Mutations in a minibinder against arsenate-mycothiol transferase ArsC2

The binding site on arsenate-mycothiol transferase ArsC2 from Clostridiaceae poses a mixed chemical problem. Its helices and loops place nonpolar side chains among polar and charged ones, so a binder must cover greasy surface without stranding groups that need water or a hydrogen-bond partner. Every structure and every effect on binding described here is a computed prediction, not a measurement.

Target sequence: MEKKVLFLCSQNAARSQMAEAILNIKGKGRFIAYSAGLNPASKIDSFAIEAMKRDDIDISCKKPKAFMEFGNVNFDFIITLCDKAINECPNCSIDTVTVHWGITDPINFKGTDEEKLESYIKIKKDIMTRINVFLSIPIGKLNKLSLETNMQELENLLNLSLI

Starting 90-residue minibinder: MSEEEREELEEYEEELEIGILQYVVLARRGPISREALEEVSEEIREVVREYGDFDSILEIVDRIGEKYGLRDDRGFQVLRSRVERIAERR

The predicted pose of the binder on its target:
Amino acid sequence: MEKKVLFLCSQNAARSQMAEAILNIKGKGRFIAYSAGLNPASKIDSFAIEAMKRDDIDISCKKPKAFMEFGNVNFDFIITLCDKAINECPNCSIDTVTVHWGITDPINFKGTDEEKLESYIKIKKDIMTRINVFLSIPIGKLNKLSLETNMQELENLLNLSLI
Amino acid sequence: MSEEEREELEEYEEELEIGILQYVVLARRGPISREALEEVSEEIREVVREYGDFDSILEIVDRIGEKYGLRDDRGFQVLRSRVERIAERR
């Protein structure tokens, strides 16, 4: 049975949309990915669409969605991508594995359109790395506490830089 | 080095990096993670066994250790010794 993963951020216009698409491709057969926002935007971010197009992944038809639209879904994993989502996740189940991936919001980057696109591509690569690491976890051999600890320690290592 | 060889090396480095991070974290969890640790250890051995430049592999492992501040990590040191022994037996 495929495990259900929710990527949750504030607007569901960039980070969580990219994460959903990437995991649905890379984790096919093992995971089903979803995404939502606490305060969904009106439309998907055009720089996110262009960044994903560079990997031949089309997210242009995706629409930002509210978390409440998934009230009947029992998620195995909830992965929050922004700090606000941690504090605003009232429907987390006691059985759900929760983890926070601190992914910089690219909407705040200032620069030319080319520089903005590059920041979205960098964020996409950061998400890809975390998904590749997530896919490496021997999920069937770890209980909930061990999974949450494993995922948090991996996030800590990924954020550590001595260079 | 050809472009194809460079791309292949980058793929091996990425697989090795992910495996090392997972190994180190699992090694910190003690007996509960033993089966998971053994599974990841075998995946790392397969990557090392298929790569033909053993000196380059140890340099890659050490670069990854430096990148994540793992030089003195006990699990990392054990893993590095295993990679070295695999490289010497080839």
């Amino acid at each position: 049975m495929e495990k259900k993963v929710l990527f949750l951020c504030s607007q569901n216009a960039a980070r969580s949309q990219m994460a959903e698409a990437i995991l649905n491709i890379k984790g096919k057969g093992r995971f089903i990915a979803y995404s939502a926002g606490l305060n969904p935007a009106s439309k998907i971010d055009s720089f996110a669409i262009e960044a994903m197009k560079r990997d031949d992944i089309d997210i242009s038809c995706k629409k930002p969605k509210a978390f409440m639209e998934f009230g009947n879904v029992n998620f195995d994993f909830i992965i929050t991508l922004c700090d606000k989502a941690i504090n605003e996740c009232p429907n987390c189940s006691i059985d759900t594995v929760t983890v926070h991936w601190g992914i910089t919001d690219p909407i705040n980057f200032k620069g030319t359109d080319e520089e903005k696109l590059e920041s979205y591509i960098k964020i996409k690569k950061d998400i890809m790395t975390r998904i590749n690491v997530f896919l490496s976890i021997p999920i069937g051999k770890l209980n909930k506490l061990s999974l949450e600890t494993n995922m948090q320690e991996l996030e800590n290592l990924l954020n550590l830089s001595l260079i | 080095m050809s472009e194809e060889e460079r791309e292949e090396l980058e793929e091996y480095e990425e697989e090795l990096e992910i495996g090392i991070l997972q190994y180190v974290v699992l090694a910190r969890r003690g007996p509960i993670s033993r089966e998971a640790l053994e599974e990841v250890s075998e995946e790392i051995r397969e990557v090392v066994r298929e790569y033909g430049d053993f000196d380059s592999i140890l340099e890659i492992v050490d670069r990854i250790g430096e990148k994540y501040g793992l030089r003195d990590d006990r699990g990392f040191q054990v893993l590095r010794s295993r990679v070295e022994r695999i490289a010497e037996r080839r």

Initially, the binder's first helix lies along target residues from N132 to L154, its second meets target P138 and K141, and its third reaches target L157 and L158. Each trial mutates the working design, meaning the best so far, and is compared with it.

Trial 1. If I to L at position 18 and E to R at position 66 are introduced, the predicted verdict is a large impairment of binding. Binder I18 rests against target N132 and V133, while binder E66 only grazes target L162. The variant cannot be placed reliably, so neither the altered branching nor the charge reversal can be singled out. Both are discarded.

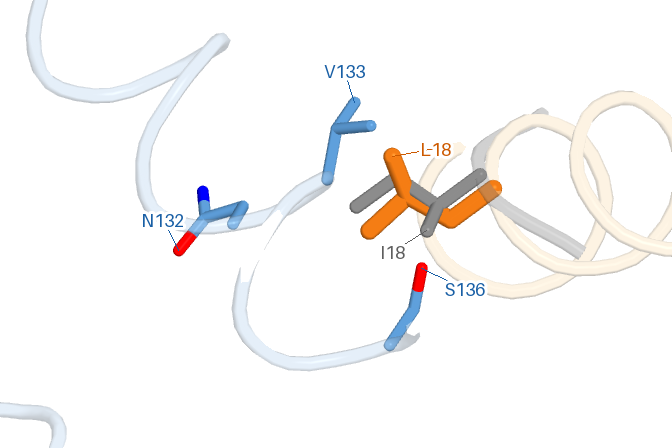
I to L at position 18 beside target N132, V133 and S136, with the old side chain gray, the new one orange and target residues blue. Only one of the repeated predictions is pictured each time, with dashes for its possible hydrogen bonds; the discussion ignores those that don't recur across predictions.

Trial 2. Taken on its own, V to I at position 40 appears to disfavor predicted binding. Neither side chain at this second-helix position keeps a steady contact with the target, so the contacts do not explain the loss. Valine stays.

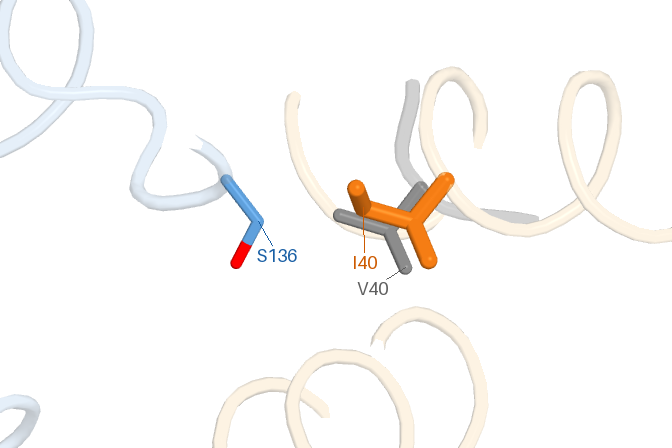
V to I at position 40, with target S136.

Trial 3. The variant with G to L at position 19 shows a gain in predicted affinity. Neither residue engages the target steadily, but binder A36 gains contact with target L142. Leucine favors helices more than glycine does, so it may help indirectly by steadying the first helix. The mutation enters the working design.

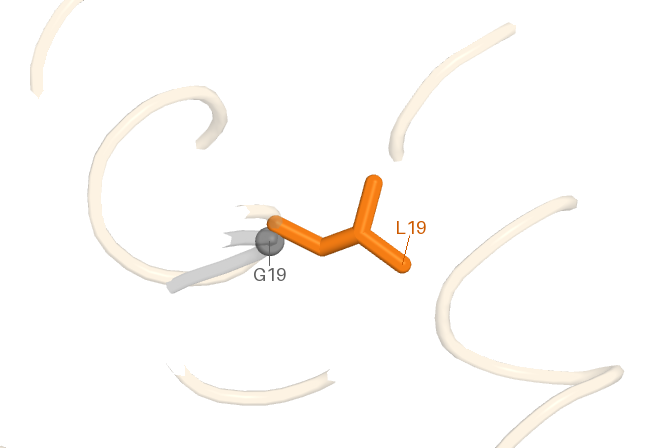
G to L at position 19, with no target residue near enough to be drawn.

Trial 4. With L to F at position 21, the binder is predicted to be far looser than the working design. Binder L21, on the first helix, lightly touches target L154, L157 and L158. The variant has no dependable bound arrangement, perhaps because a rigid aromatic ring is too bulky beside these leucines. Leucine is retained.

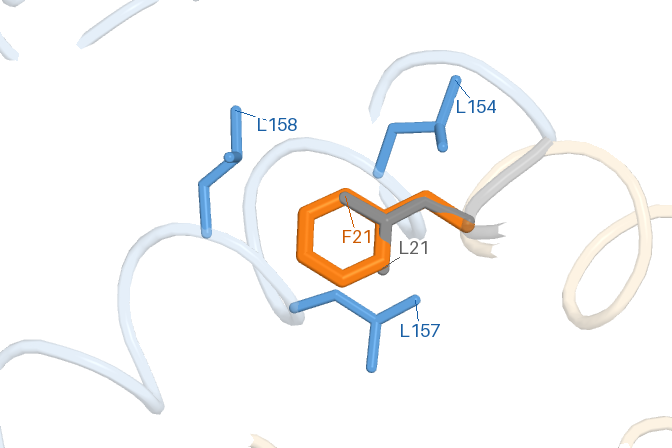
L to F at position 21, with target L154, L157 and L158.

Trial 5. Computed against the working design, V to K at position 25 with R to G at position 29 is strongly negative for binding. Binder V25 sits against target N150, E153 and L154, while binder R29, in the following loop, touches target T149 and forms a salt bridge with E153. The variant's placement is uncertain. Burying a lysine charge or losing the arginine's contacts could each be costly, and neither mutation is kept.

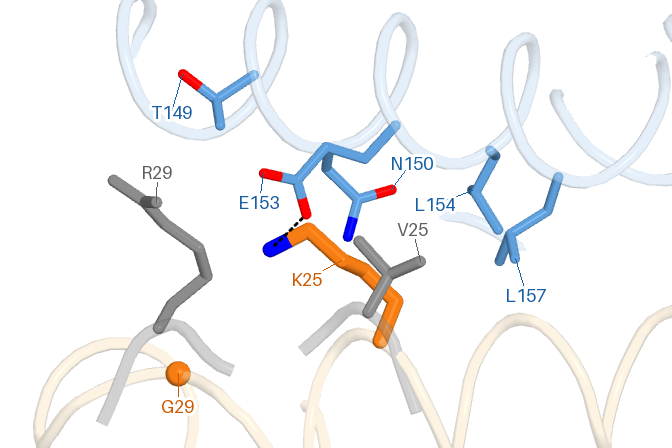
V to K at position 25 and R to G at position 29, with target T149, N150, E153 and L154.

Trial 6. Our model suggests that Q to T at position 22 enhances recognition of the target. Binder Q22, on the first helix, hydrogen-bonds to target S136 and N150 and touches I137 and P138. Threonine keeps only the S136 bond and the I137 contact, while binder E39 replaces binder L26 against target P138. A compact side chain with both a hydroxyl and a methyl group may fit better despite reaching fewer partners. T22 is carried forward.

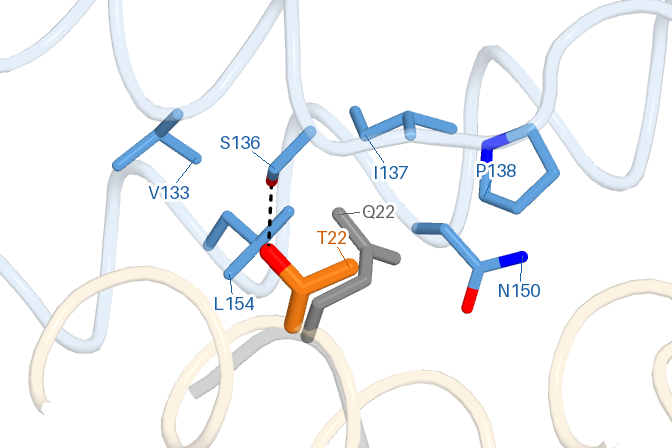
Q to T at position 22, with target S136, I137, P138 and N150.

Trial 7. If L to S at position 26 and A to I at position 36 are introduced, the expected result is severely impaired binding. Binder L26 and A36 meet target L142 from different helices, and A36 also touches target P138. No reliable complex emerges. Serine may remove nonpolar cover, or isoleucine may crowd the patch. The pair is dropped.

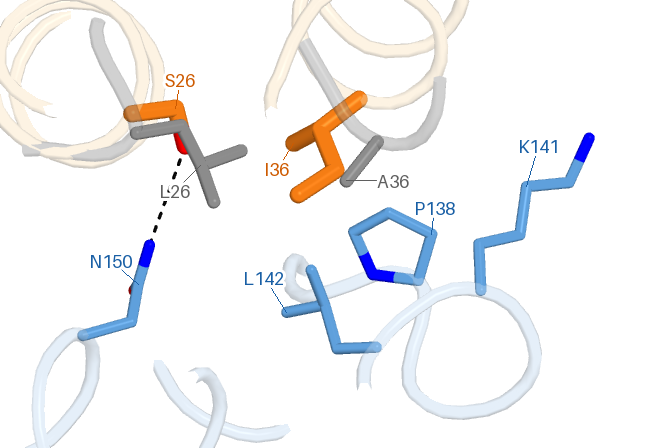
L to S at position 26 and A to I at position 36, with target P138, K141, L142 and N150.

Trial 8. Taken together, E to A at position 35 and E to Y at position 39 appear to disfavor modelled binding. On the second helix, binder A35 preserves the contact with target K141, and binder Y39 touches that lysine as well as target P138. Removing negative charges near a lysine may outweigh the added packing. Both glutamates stay.

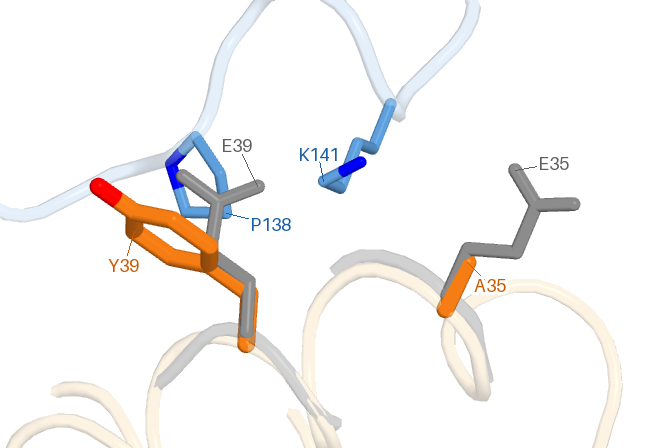
E to A at position 35 and E to Y at position 39, with target P138 and K141.

Trial 9. The variant with R to K at position 28 shows essentially no change in predicted affinity. Either side chain brushes target E153 from the end of the first helix, and the conserved positive charge may explain the tolerance. A salt bridge appears between binder E39 and target K141 without evident net benefit. Arginine remains.

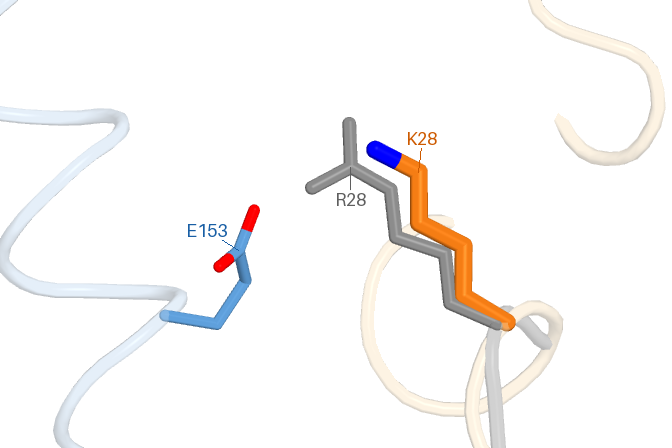
R to K at position 28, with target E153.

Trial 10. With I to V at position 18, predicted binding is about on par with the working design. Valine maintains the contacts with target N132 and V133, suggesting that isoleucine's extra carbon contributes little. The mutation is not adopted.

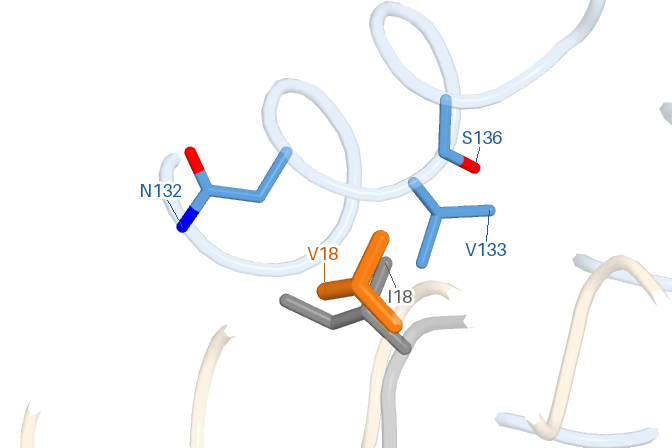
I to V at position 18, with target N132, V133 and S136.

Trial 11. Computed against the working design, E to A at position 7 with E to L at position 14 is strongly negative for binding. Neither first-helix glutamate has a steady target contact at this stage, although binder E14 hydrogen-bonds to target N132 in the starting design. The variant cannot be positioned with confidence, and the contacts offer no explanation. Both mutations are set aside.

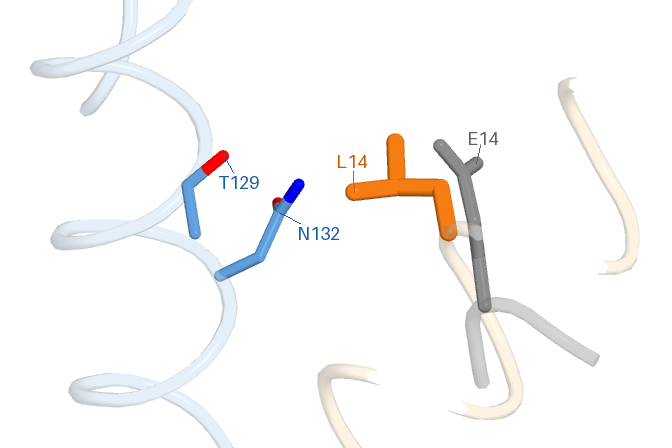
E to L at position 14, with target T129 and N132.

Trial 12. Our model suggests that T to S at position 22 with Y to F at position 68 greatly hinders recognition. Serine keeps the hydrogen bond to target S136 but loses contact with I137. On the third helix, phenylalanine retains tyrosine's contacts with target L157, L158 and S161, and elsewhere binder E39 gains a salt bridge to target K141. Threonine's missing methyl is a plausible cause, though tyrosine's hydroxyl may also matter. Neither mutation is kept.

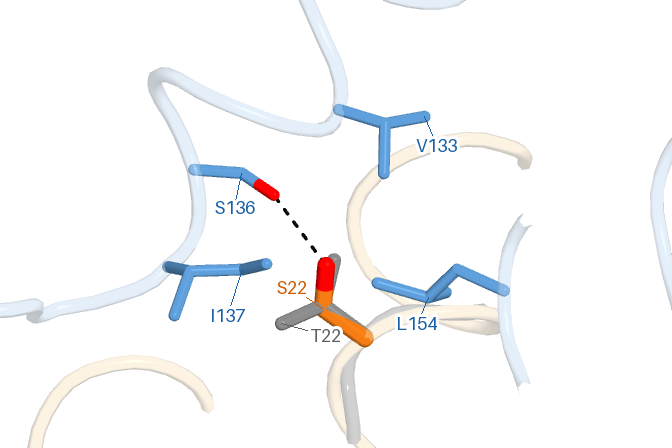
T to S at position 22, with target V133, S136, I137 and L154.

Trial 13. If L to I at position 19 and T to S at position 22 are introduced, the prediction is a large impairment, with no trustworthy bound structure. Binder L19 only skims target S136, whereas binder T22 bonds to it and touches target I137. Serine again accompanies a loss, but isoleucine's branching near the backbone could also disturb the helix. The working design stands.

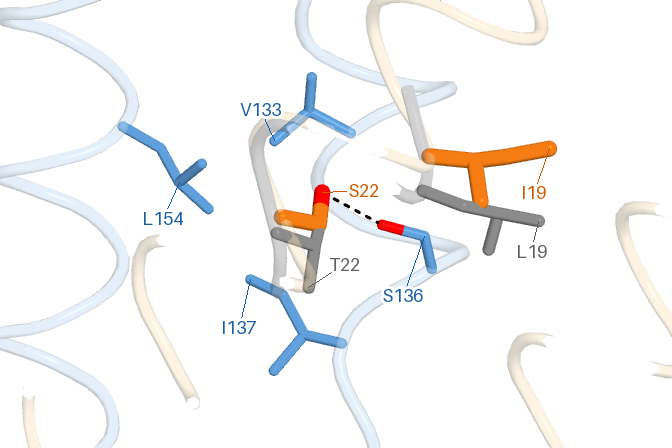
L to I at position 19 and T to S at position 22, with target V133, S136, I137 and L154.

Trial 14. Taken together, E to L at position 14 and I to A at position 18 appear to favor predicted binding. Binder L14 makes a glancing contact with target N132. Binder A18 still meets target N132 and V133 and adds a backbone hydrogen bond to S136. Binder L19 and T22 now settle against that serine, and binder L26 regains target P138, while binder R29 leaves target T149. Alanine may let the helix approach more closely, but neither mutation is tested alone. Both are carried forward.

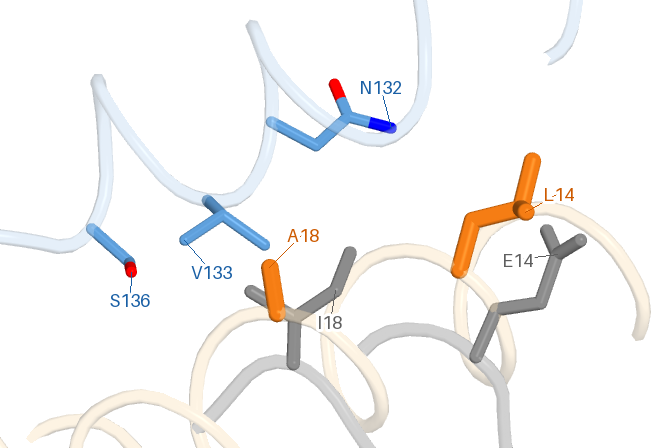
E to L at position 14 and I to A at position 18, with target N132, V133 and S136.

Trial 15. The variant with V to I at position 40, now made in the updated working design, shows a loss in predicted affinity. Both side chains touch target P138. With isoleucine, binder L26 and A36 lose target L142, and L26 picks up target N150, suggesting that the extra bulk displaces neighboring packing. Valine stays.

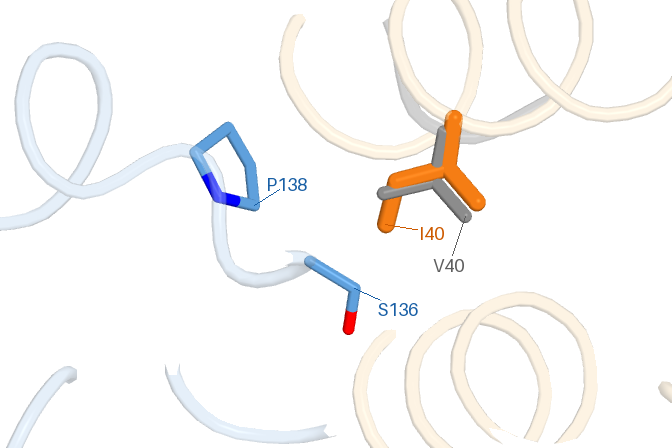
V to I at position 40, with target S136 and P138.

Trial 16. With L to N at position 26, the binder is expected to be far looser than the working design. Leucine covers target P138 and L142, whereas asparagine merely grazes target N150. Binder A18 and T22 also lose their hydrogen bonds to target S136, and binder L19 loses its contact there. Nonpolar packing at position 26 thus seems to help seat the first helix. Leucine is retained.

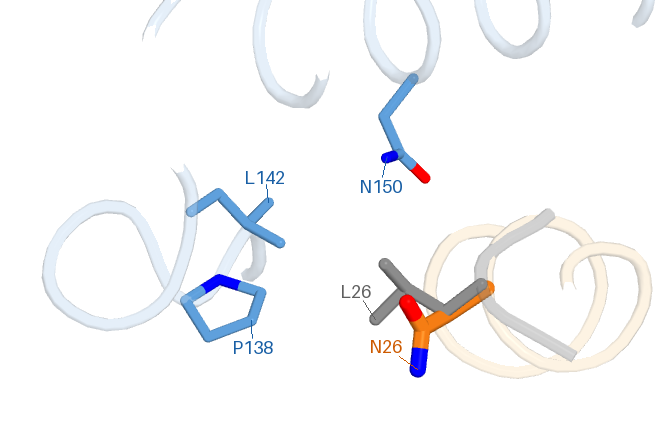
L to N at position 26, with target P138, L142 and N150.

Trial 17. Computed against the working design, E to R at position 15 is roughly flat for binding. Neither residue at this first-helix position steadily contacts the target, which may explain why charge reversal is tolerated. A backbone hydrogen bond between binder K67 and target L162 disappears without evident cost. Glutamate stays.

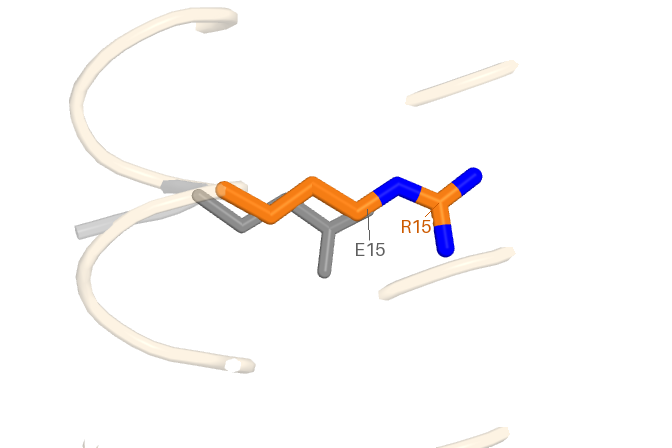
E to R at position 15, with no target residue near enough to be drawn.

The best design overall comes from trial 14 and carries E to L at position 14, I to A at position 18, G to L at position 19 and Q to T at position 22. It is predicted to bind far better than the starting design, with a confidently modelled interface.

Final sequence: MSEEEREELEEYELELEALILTYVVLARRGPISREALEEVSEEIREVVREYGDFDSILEIVDRIGEKYGLRDDRGFQVLRSRVERIAERR

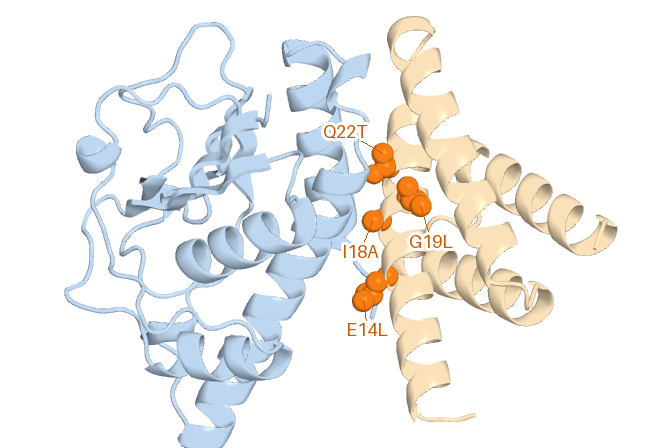
The whole final complex, with the target pale blue, the binder pale orange and the side chains that differ from the start as orange spheres.

The predictions favor a first helix that lies close against target S136. This involves alanine at binder position 18, tested only alongside leucine at 14, together with leucine at 19 and threonine at 22, which offers a hydrogen bond to target S136 and packing against I137. They also favor a closely fitted nonpolar cover for target P138 and L142, supplied by binder L26, A36 and V40. Binder L21, V25 and Y68 cover the patch around target L154, L157 and L158. Complementary charges complete the interface, with binder E39 facing target K141 and arginine or lysine at binder position 28 facing target E153.

On the binder, the predictions argue most directly against phenylalanine at 21, polar asparagine at 26 and isoleucine at 40. Paired mutations add more tentative warnings against leucine at 18, serine at 22 or 26, lysine at 25, isoleucine at 36, and removing both glutamates at 35 and 39. Overall, they favor compact side chains near target S136 and nonpolar cover without added bulk over P138 and L142.